Engineer: What is the target, and where does the binder sit?

Analyst: It is a glyoxalase-like domain containing protein from Sporomusaceae, possibly a single domain of it. The site is a strand with the loop before it and a helix just beyond. All structures and outcomes here are computed, not measured, with each change judged by how a model rates the interface.

Engineer: The target sequence is: MENKIKYVYSTLLAKEWRNLANFYIDVFQCRPRSSEFYFSGKWLDELTRLEDAGINGIQLILPGYEDGPTIEIISYDQTSLRKHDIIPNLQGVTSLVFHVDSVDNILQKALGYGGQQFGATVTETLDNLGKFTAVYIRDPEGNIIEVVQFVK

The starting design, an 81-residue minibinder, is: MKKYEIKLTFKDGDVMILWPILNDEERKRLSDAHNSGDVKLFMDVLREIQKDFVVDLVYAKAKKQDGKKENVKIIFKLSSR

Modelled complex:
């Protein structure tokens, strides 16, 4: 018997989950897929190997999908804070990537909603793909996002 | 549409809270089900109105507990959030 597998969501853990969720809604047109929720209990403690775990957050549907994968944005009652900035060559899961119509437009929106430009905007001409423009940014929690545009 | 609070408290100490945004028809359906005292009916209606993974998780937990009546208390009210 084959095991059926489906990708459902990835989770961003945030200090300020509502602020982070609003960033993805306002900048990247994510849409609420769930109500805001709070969960706690022994099952969660066992699942996570934490004591008195509690999570608060929301699921957002990613842009370009009607009923596709979501991004879950949550905080724990006791969130453990990282000690070092995320940088692109740090081992682990490091970035999200969004294809957009205008990198400059998204960058300006991101700056206005608490994001930061991380690297330079670069443009290259690619055979059969046209013009490629990309920039790395940080969301308000310091996660890396690659914003990419193709113009034909 | 308005934001509501649904709080489920289970006998084992688990807590699940949802803050759905509901129109008047959805609110009335949930309110009627809540007033009936029928937890299964409430959860069935909620799942029909709010089709997402978070509600599916709440439904599964409530269903597991519903085999032992009065294992879950539900509060349903307008949210102040």
């Amino acid at each position: 018997m084959e095991n059926k597998i489906k990708y459902v969501y990835s989770t961003l853990l945030a200090k300020e989950w509502r602020n982070l969720a609003n960033f993805y809604i306002d900048v990247f047109q994510c849409r609420p897929r769930s109500s805001e929720f709070y969960f706690s209990g022994k099952w969660l403690d066992e699942l996570t190997r934490l004591e008195d775990a509690g999570i608060n957050g929301i699921q957002l549907i990613l842009p370009g999908y009607e009923d596709g994968p979501t991004i879950e944005i949550i905080s724990y009652d006791q969130t453990s804070l990282r000690k070092h900035d995320i940088i692109p060559n740090l081992q682990g899961v490091t970035s999200l990537v969004f294809h957009v119509d205008s990198v400059d437009n998204i960058l300006q929106k991101a700056l206005g909603y608490g994001g930061q430009q991380f690297g330079a905007t670069v443009t290259e001409t690619l055979d059969n793909l046209g013009k490629f423009t990309a920039v790395y940014i940080r969301d308000p929690e310091g996660n890396i996002i690659e914003v990419v545009q193709f113009v034909k | 549409m308005k934001k509501y609070e649904i709080k489920l408290t289970f006998k084992d100490g688990d807590v699940m809270i949802l803050w759905p945004i509901l129109n008047d028809e959805e609110r009335k359906r949930l309110s009627d089900a809540h007033n009936s005292g029928d937890v299964k009916l409430f959860m069935d209606v909620l799942r029909e109105i709010q089709k997402d993974f978070v509600v599916d998780l709440v439904y599964a937990k409530a269903k597991k507990q519903d085999g032992k009546k009065e294992n879950v208390k539900i509060i349903f009210k307008l949210s102040s959030r």

How do they meet?

Analyst: Binder Val15, Ile17 and Trp19 form backbone hydrogen bonds with target Ser40, Tyr38 and Glu36, pairing the chains like strands of one sheet. Binder Met16, Leu18 and the third helix cover target Phe37 and Phe39, while a binder loop meets target Arg33 through Ser35.

Engineer: We begin with Q50E and D52S. What happens?

Analyst: Predicted affinity is much higher, and this becomes the baseline. In the binder loop, Gln50 hydrogen-bonds to target Ser35; Glu50 keeps that bond, adds one to the Ser35 backbone and packs against Ser34 and Ser35. Ser52 rests on target Arg33 and Ser34, as Asp52 does. Binder Val54 and Arg81 reach target Gln59 and Asn56 respectively, though Lys51 loses its backbone bond to Arg33. A carboxylate accepts hydrogen bonds well, which may explain the gain, but the changes share the credit.

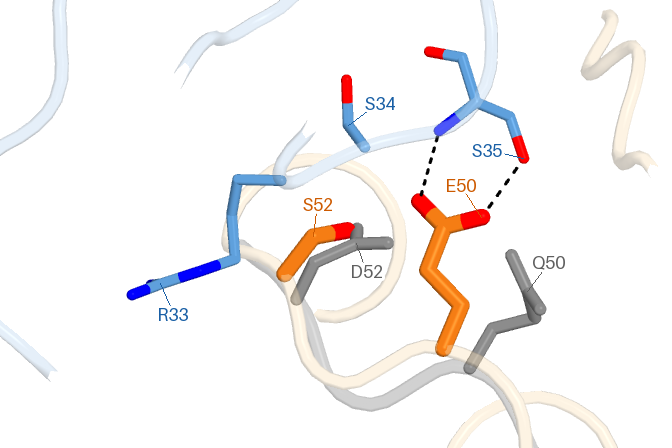
Q50E and D52S beside target Arg33, Ser34 and Ser35, with old side chains in gray, new ones in orange and target residues in blue. Dashes in these pictures mark polar contacts in a single prediction; the description keeps to bonds found in a majority of the models.

Engineer: What about E50M with S52D?

Analyst: That is expected to be a far weaker binder than the baseline. Methionine cannot replace the glutamate's hydrogen bonds and only grazes target Ser35. Asp52 touches Ser34 but not Arg33, and the contacts with target Gln59 and Asn56 disappear.

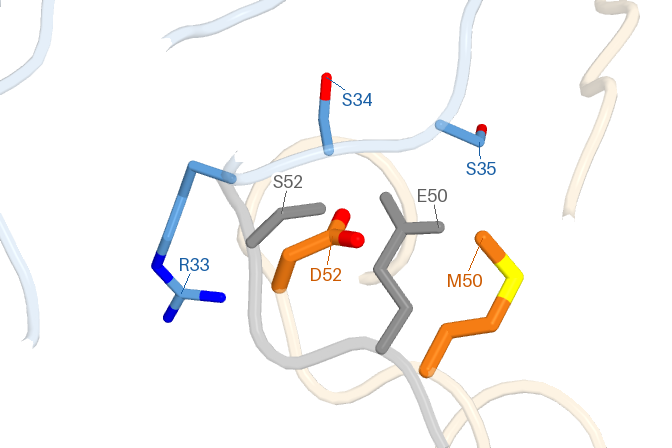
E50M and S52D near target Arg33, Ser34 and Ser35.

Engineer: And E50R with R81K?

Analyst: The pair scores far below the baseline. Arg50 finds no lasting contact, plausibly because a hydrogen-bond donor is a poor substitute for an acceptor. At the binder's end, Lys81 gives up the arginine's bond to target Asn56, although it also escapes the like charge of target Arg18.

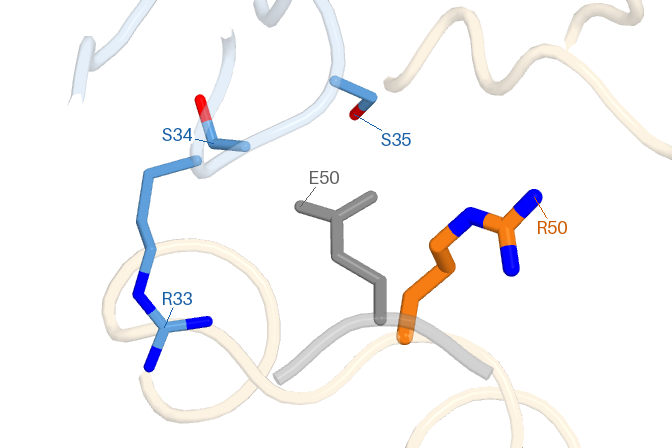
E50R alongside target Arg33, Ser34 and Ser35.

Engineer: How do E50T and V58F fare?

Analyst: They are predicted to weaken binding sharply. Thr50 is polar but perhaps too short, and it loses the hold on target Ser34 and Ser35. In the third helix, Phe58 extends the valine's contact with target Phe39 to Trp43, but binder Met16 comes off Phe39 and Asp14 off Trp43, which suggests crowding.

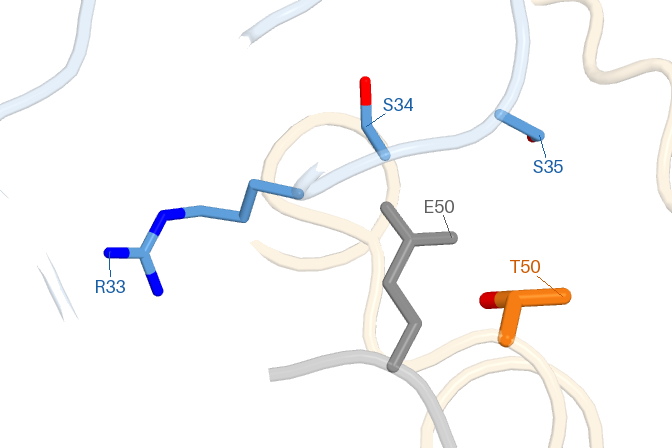
E50T with target Arg33, Ser34 and Ser35.

Engineer: The next step is D14A and G67Q.

Analyst: This is expected to be a stronger binder, and both changes enter the baseline. On the pairing strand, Asp14 packs on target Trp43 and bonds to the Lys42 backbone, whereas Ala14 merely brushes Ser40, Gly41 and Trp43. Position 67 has no stable target contact either way, so contacts don't explain the gain. Removing a charge beside an aromatic ring might help, as might replacing a flexible glycine in the third helix.

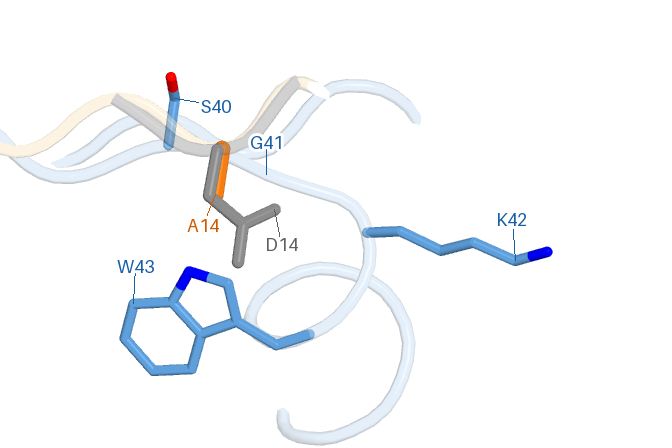
D14A next to target Ser40, Gly41, Lys42 and Trp43.

Engineer: What do K61Y and K64A do?

Analyst: Predicted affinity is about the same, so the baseline stands. Both sit in the third helix. Tyr61 packs against target Trp43, which the lysine only skims, and position 64 stays clear of the target. The added aromatic contact brings no evident benefit.

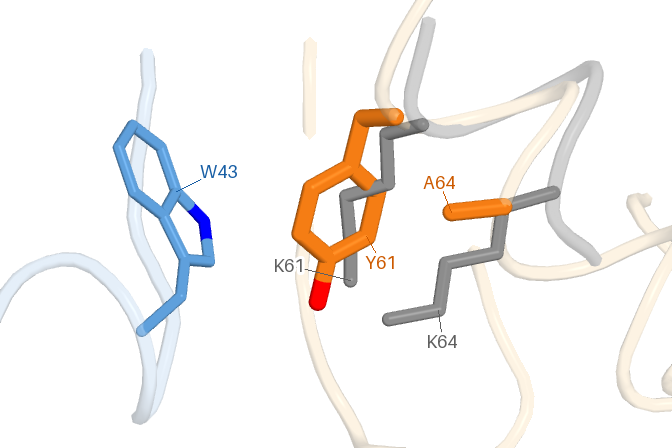
K61Y and K64A, shown with target Trp43.

Engineer: And A14V with L57M?

Analyst: The combination is computed to be unfavorable. Val14 turns a glancing contact into packing on target Trp43, and Met57, in the third helix, reaches that ring while keeping the leucine's contact with Phe39. More contact is not necessarily a better fit, and the contacts leave this decline unexplained.

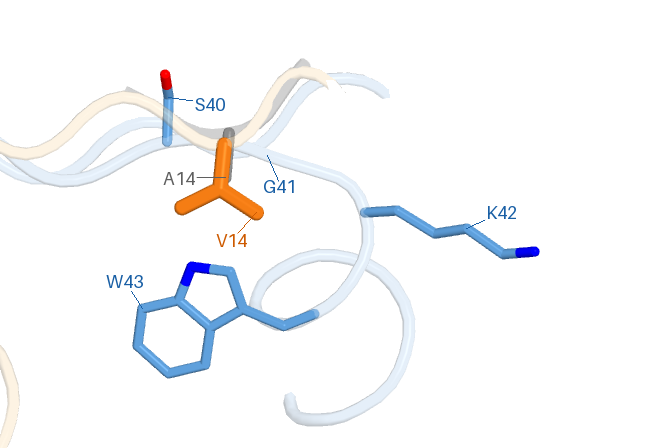
A14V beside target Ser40, Gly41, Lys42 and Trp43.

Engineer: Suppose K61Y comes with K28Q.

Analyst: It scores level with the baseline and is not kept. Position 28, in the first helix, makes no steady target contact before or after. Tyr61 again settles on target Trp43, so it appears tolerated without being useful.

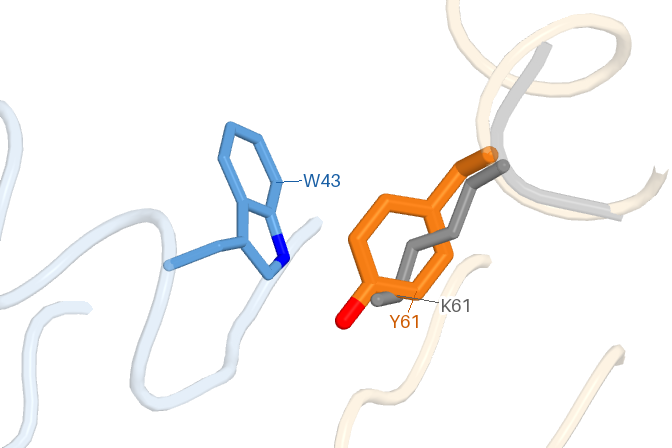
K61Y with target Trp43.

Engineer: What comes of F53E and I75E?

Analyst: Predicted binding is essentially unchanged. In the third helix, Phe53 lies against target Val8 and Tyr9. Glu53 keeps Val8, loses Tyr9 and forms a salt bridge with Arg33, possibly an even trade of packing for charge pairing. Position 75, in the third strand, stays off the interface.

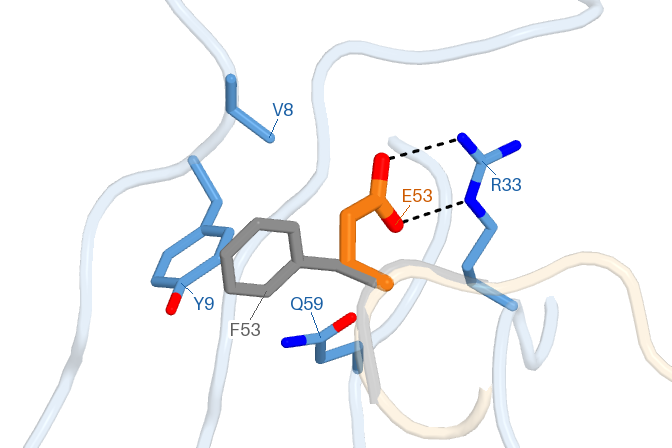
F53E among target Val8, Tyr9, Arg33 and Gln59.

Engineer: And F53E with V45T?

Analyst: This also scores about the same, leaving the baseline in place. Position 45, in the second helix, has no regular contact with the target, and Glu53 makes the same exchange of target Tyr9 for Arg33. Position 53 apparently need not be aromatic.

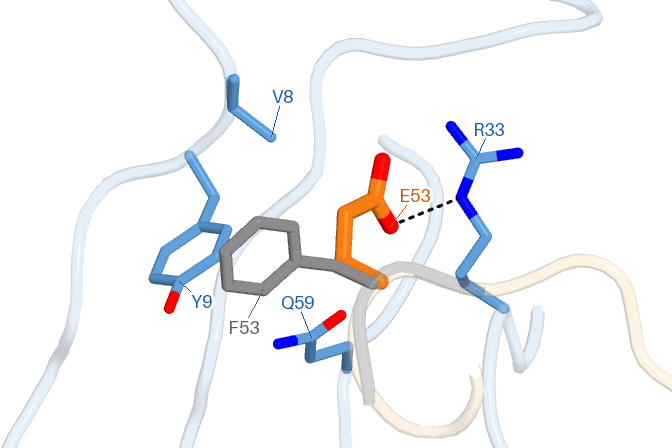
F53E near target Val8, Tyr9, Arg33 and Gln59.

Engineer: How about V15A and F53W?

Analyst: Predicted affinity is lower. Ala15 retains the backbone bond to target Ser40, but alanine favors strands less than valine does. Trp53 keeps target Val8 and loses Tyr9, with no salt bridge in return. Either change could be responsible.

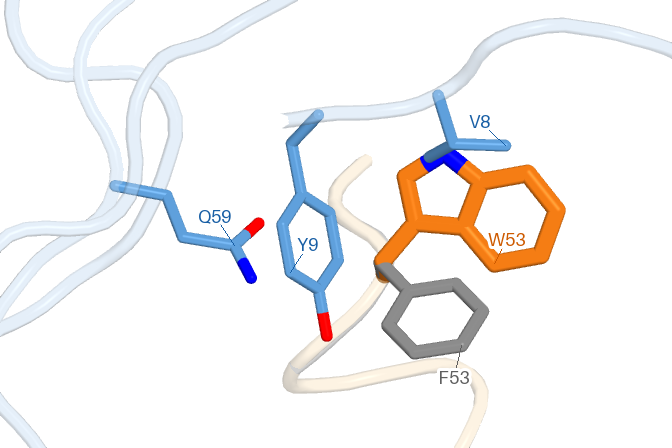
F53W with target Val8, Tyr9 and Gln59.

Engineer: Now M16Y with E50T.

Analyst: The design is expected to be a much weaker binder. On the pairing strand, Tyr16 preserves the methionine's packing on target Phe39 and Trp43 and adds a hydrogen bond to Trp43. Thr50 again lets go of Ser34 and Ser35, while binder Ser52 and Val54 lose target Arg33 and Gln59. Every replacement of Glu50 so far accompanies a large drop, making it the likelier cause, though Tyr16 is not tested alone.

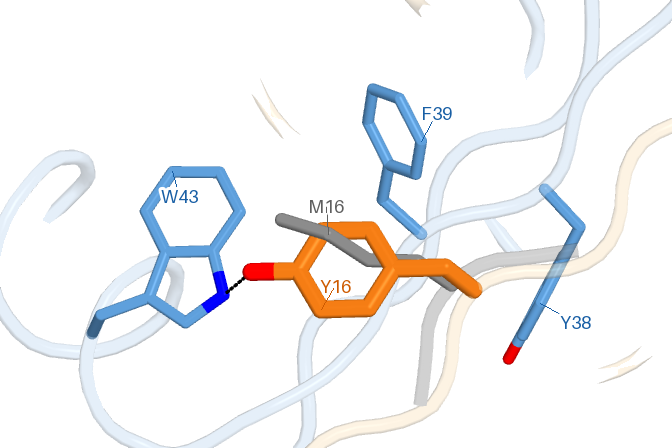
M16Y against target Tyr38, Phe39 and Trp43.

Engineer: What about V15W and F53H?

Analyst: They score far below the baseline. The model cannot place this binder with confidence, so there are no new contacts to interpret. A bulky tryptophan might disturb the pairing of position 15 with target Ser40, or histidine might sit poorly against Val8 and Tyr9.

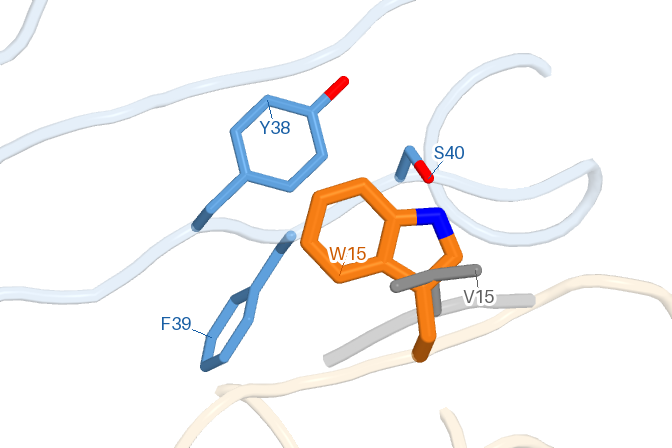
V15W laid onto the earlier design's pose, with target Tyr38, Phe39 and Ser40.

Engineer: And V15T with V58W?

Analyst: These are computed to be strongly unfavorable. Thr15, shaped like valine, keeps the backbone bond to target Ser40. Trp58 spans target Phe39 and Trp43, while binder Met16 loses Trp43 and Leu18 gains Ser35. As with Phe58, a large ring seems to displace Met16, although Thr15 may contribute too.

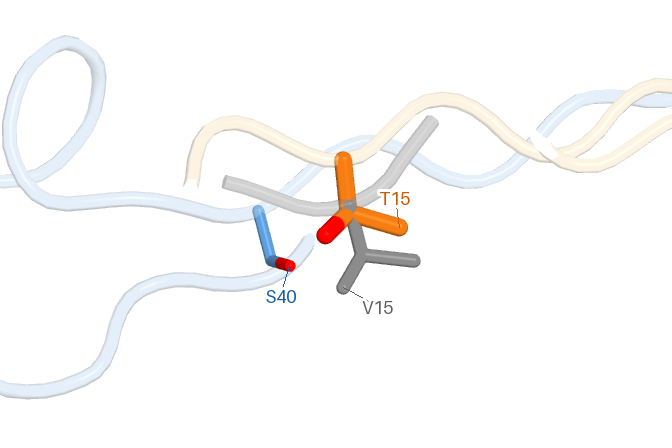
V15T beside target Ser40.

Engineer: What is the effect of A14S and W19A?

Analyst: They are predicted to weaken binding. Ser14, like the alanine, has only light contact around target Trp43. Just past the pairing strand, Ala19 keeps the backbone bond to target Glu36 but loses the tryptophan's broad packing on Glu36, Phe37 and Tyr38. That lost cover is the more probable cause.

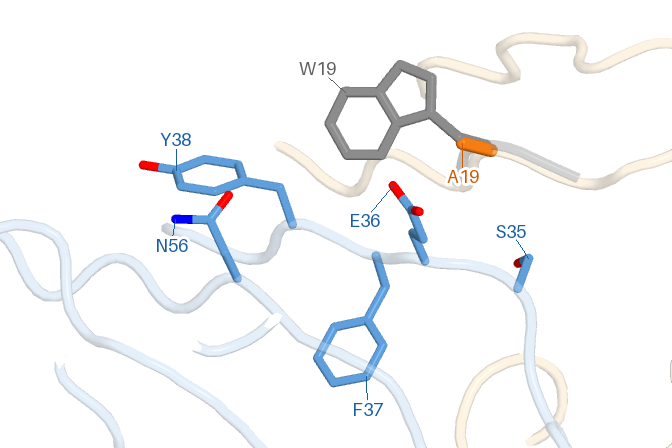
W19A with target Ser35, Glu36, Phe37, Tyr38 and Asn56.

Engineer: How do L18T and K51Q turn out?

Analyst: Predicted affinity is far lower, and no reliable bound arrangement emerges. In the baseline, Leu18 packs on target Phe37 from the pairing strand, while Lys51, in the loop, hardly meets Arg33. I therefore suspect the smaller, polar threonine, which would cover an aromatic ring less well.

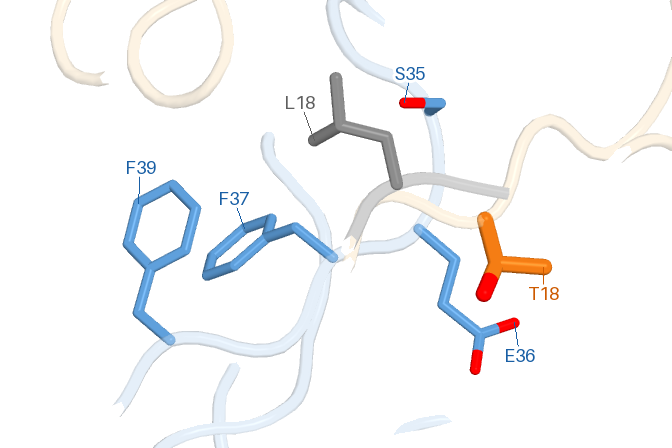
L18T overlaid on the earlier design's pose, with target Ser35, Glu36, Phe37 and Phe39.

Engineer: And V15P with R81W?

Analyst: The variant is expected to be a far weaker binder. Proline has no backbone NH to donate, and Pro15 loses the bond to target Ser40, only brushing Tyr38 through Ser40. Trp81 has no steady contact, forfeiting the salt bridge that Arg81 makes with target Glu36 in this baseline. Both losses plausibly matter.

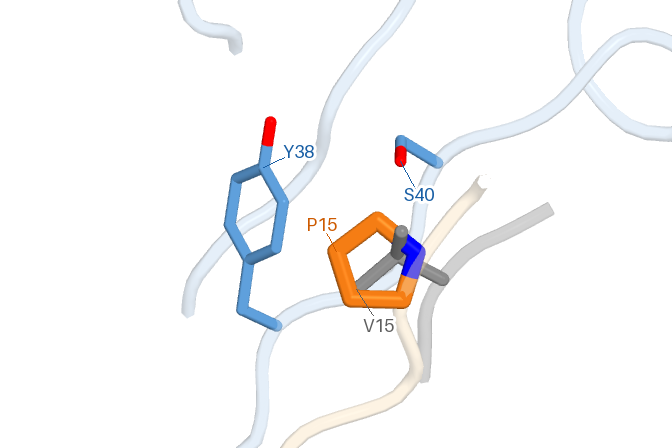
V15P near target Tyr38 and Ser40.

Engineer: Which design comes out best overall?

Analyst: The one carrying Q50E, D52S, D14A and G67Q. Its predicted affinity is far higher than the starting design's, and its interface is modelled with confidence.

Its sequence is: MKKYEIKLTFKDGAVMILWPILNDEERKRLSDAHNSGDVKLFMDVLREIEKSFVVDLVYAKAKKQDQKKENVKIIFKLSSR

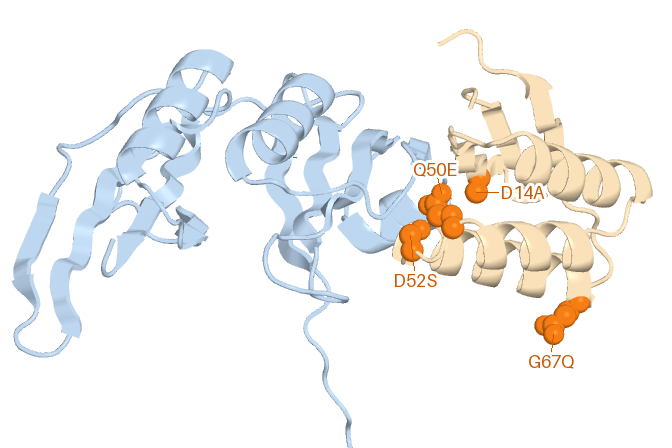
The whole final complex, with the target in pale blue, the binder in pale orange and the side chains that differ from the start as orange spheres.

Engineer: So what does this target want from a binder?

Analyst: Changes come in pairs, so each preference is an inference. The predictions favor a strand whose positions 15, 17 and 19 pair with the backbone of target Ser40, Tyr38 and Glu36, with valine at 15 and a broad aromatic at 19. They favor hydrophobic cover for target Phe37, Phe39 and Trp43, supplied by binder Met16, Leu18, Val54, Leu57 and Val58. At the target's serine loop, they favor glutamate at 50 to hydrogen-bond with Ser35, accompanied by serine at 52. The best design also has a small alanine at 14 and keeps Lys3 and Arg81 paired with target Glu36, while position 53 accepts phenylalanine or glutamate.

The predictions argue against replacing Glu50, putting proline or great bulk at 15, shrinking Leu18 or Trp19, and placing large rings at 58. Extra packing on target Trp43 brings no predicted gain in any step that adds it.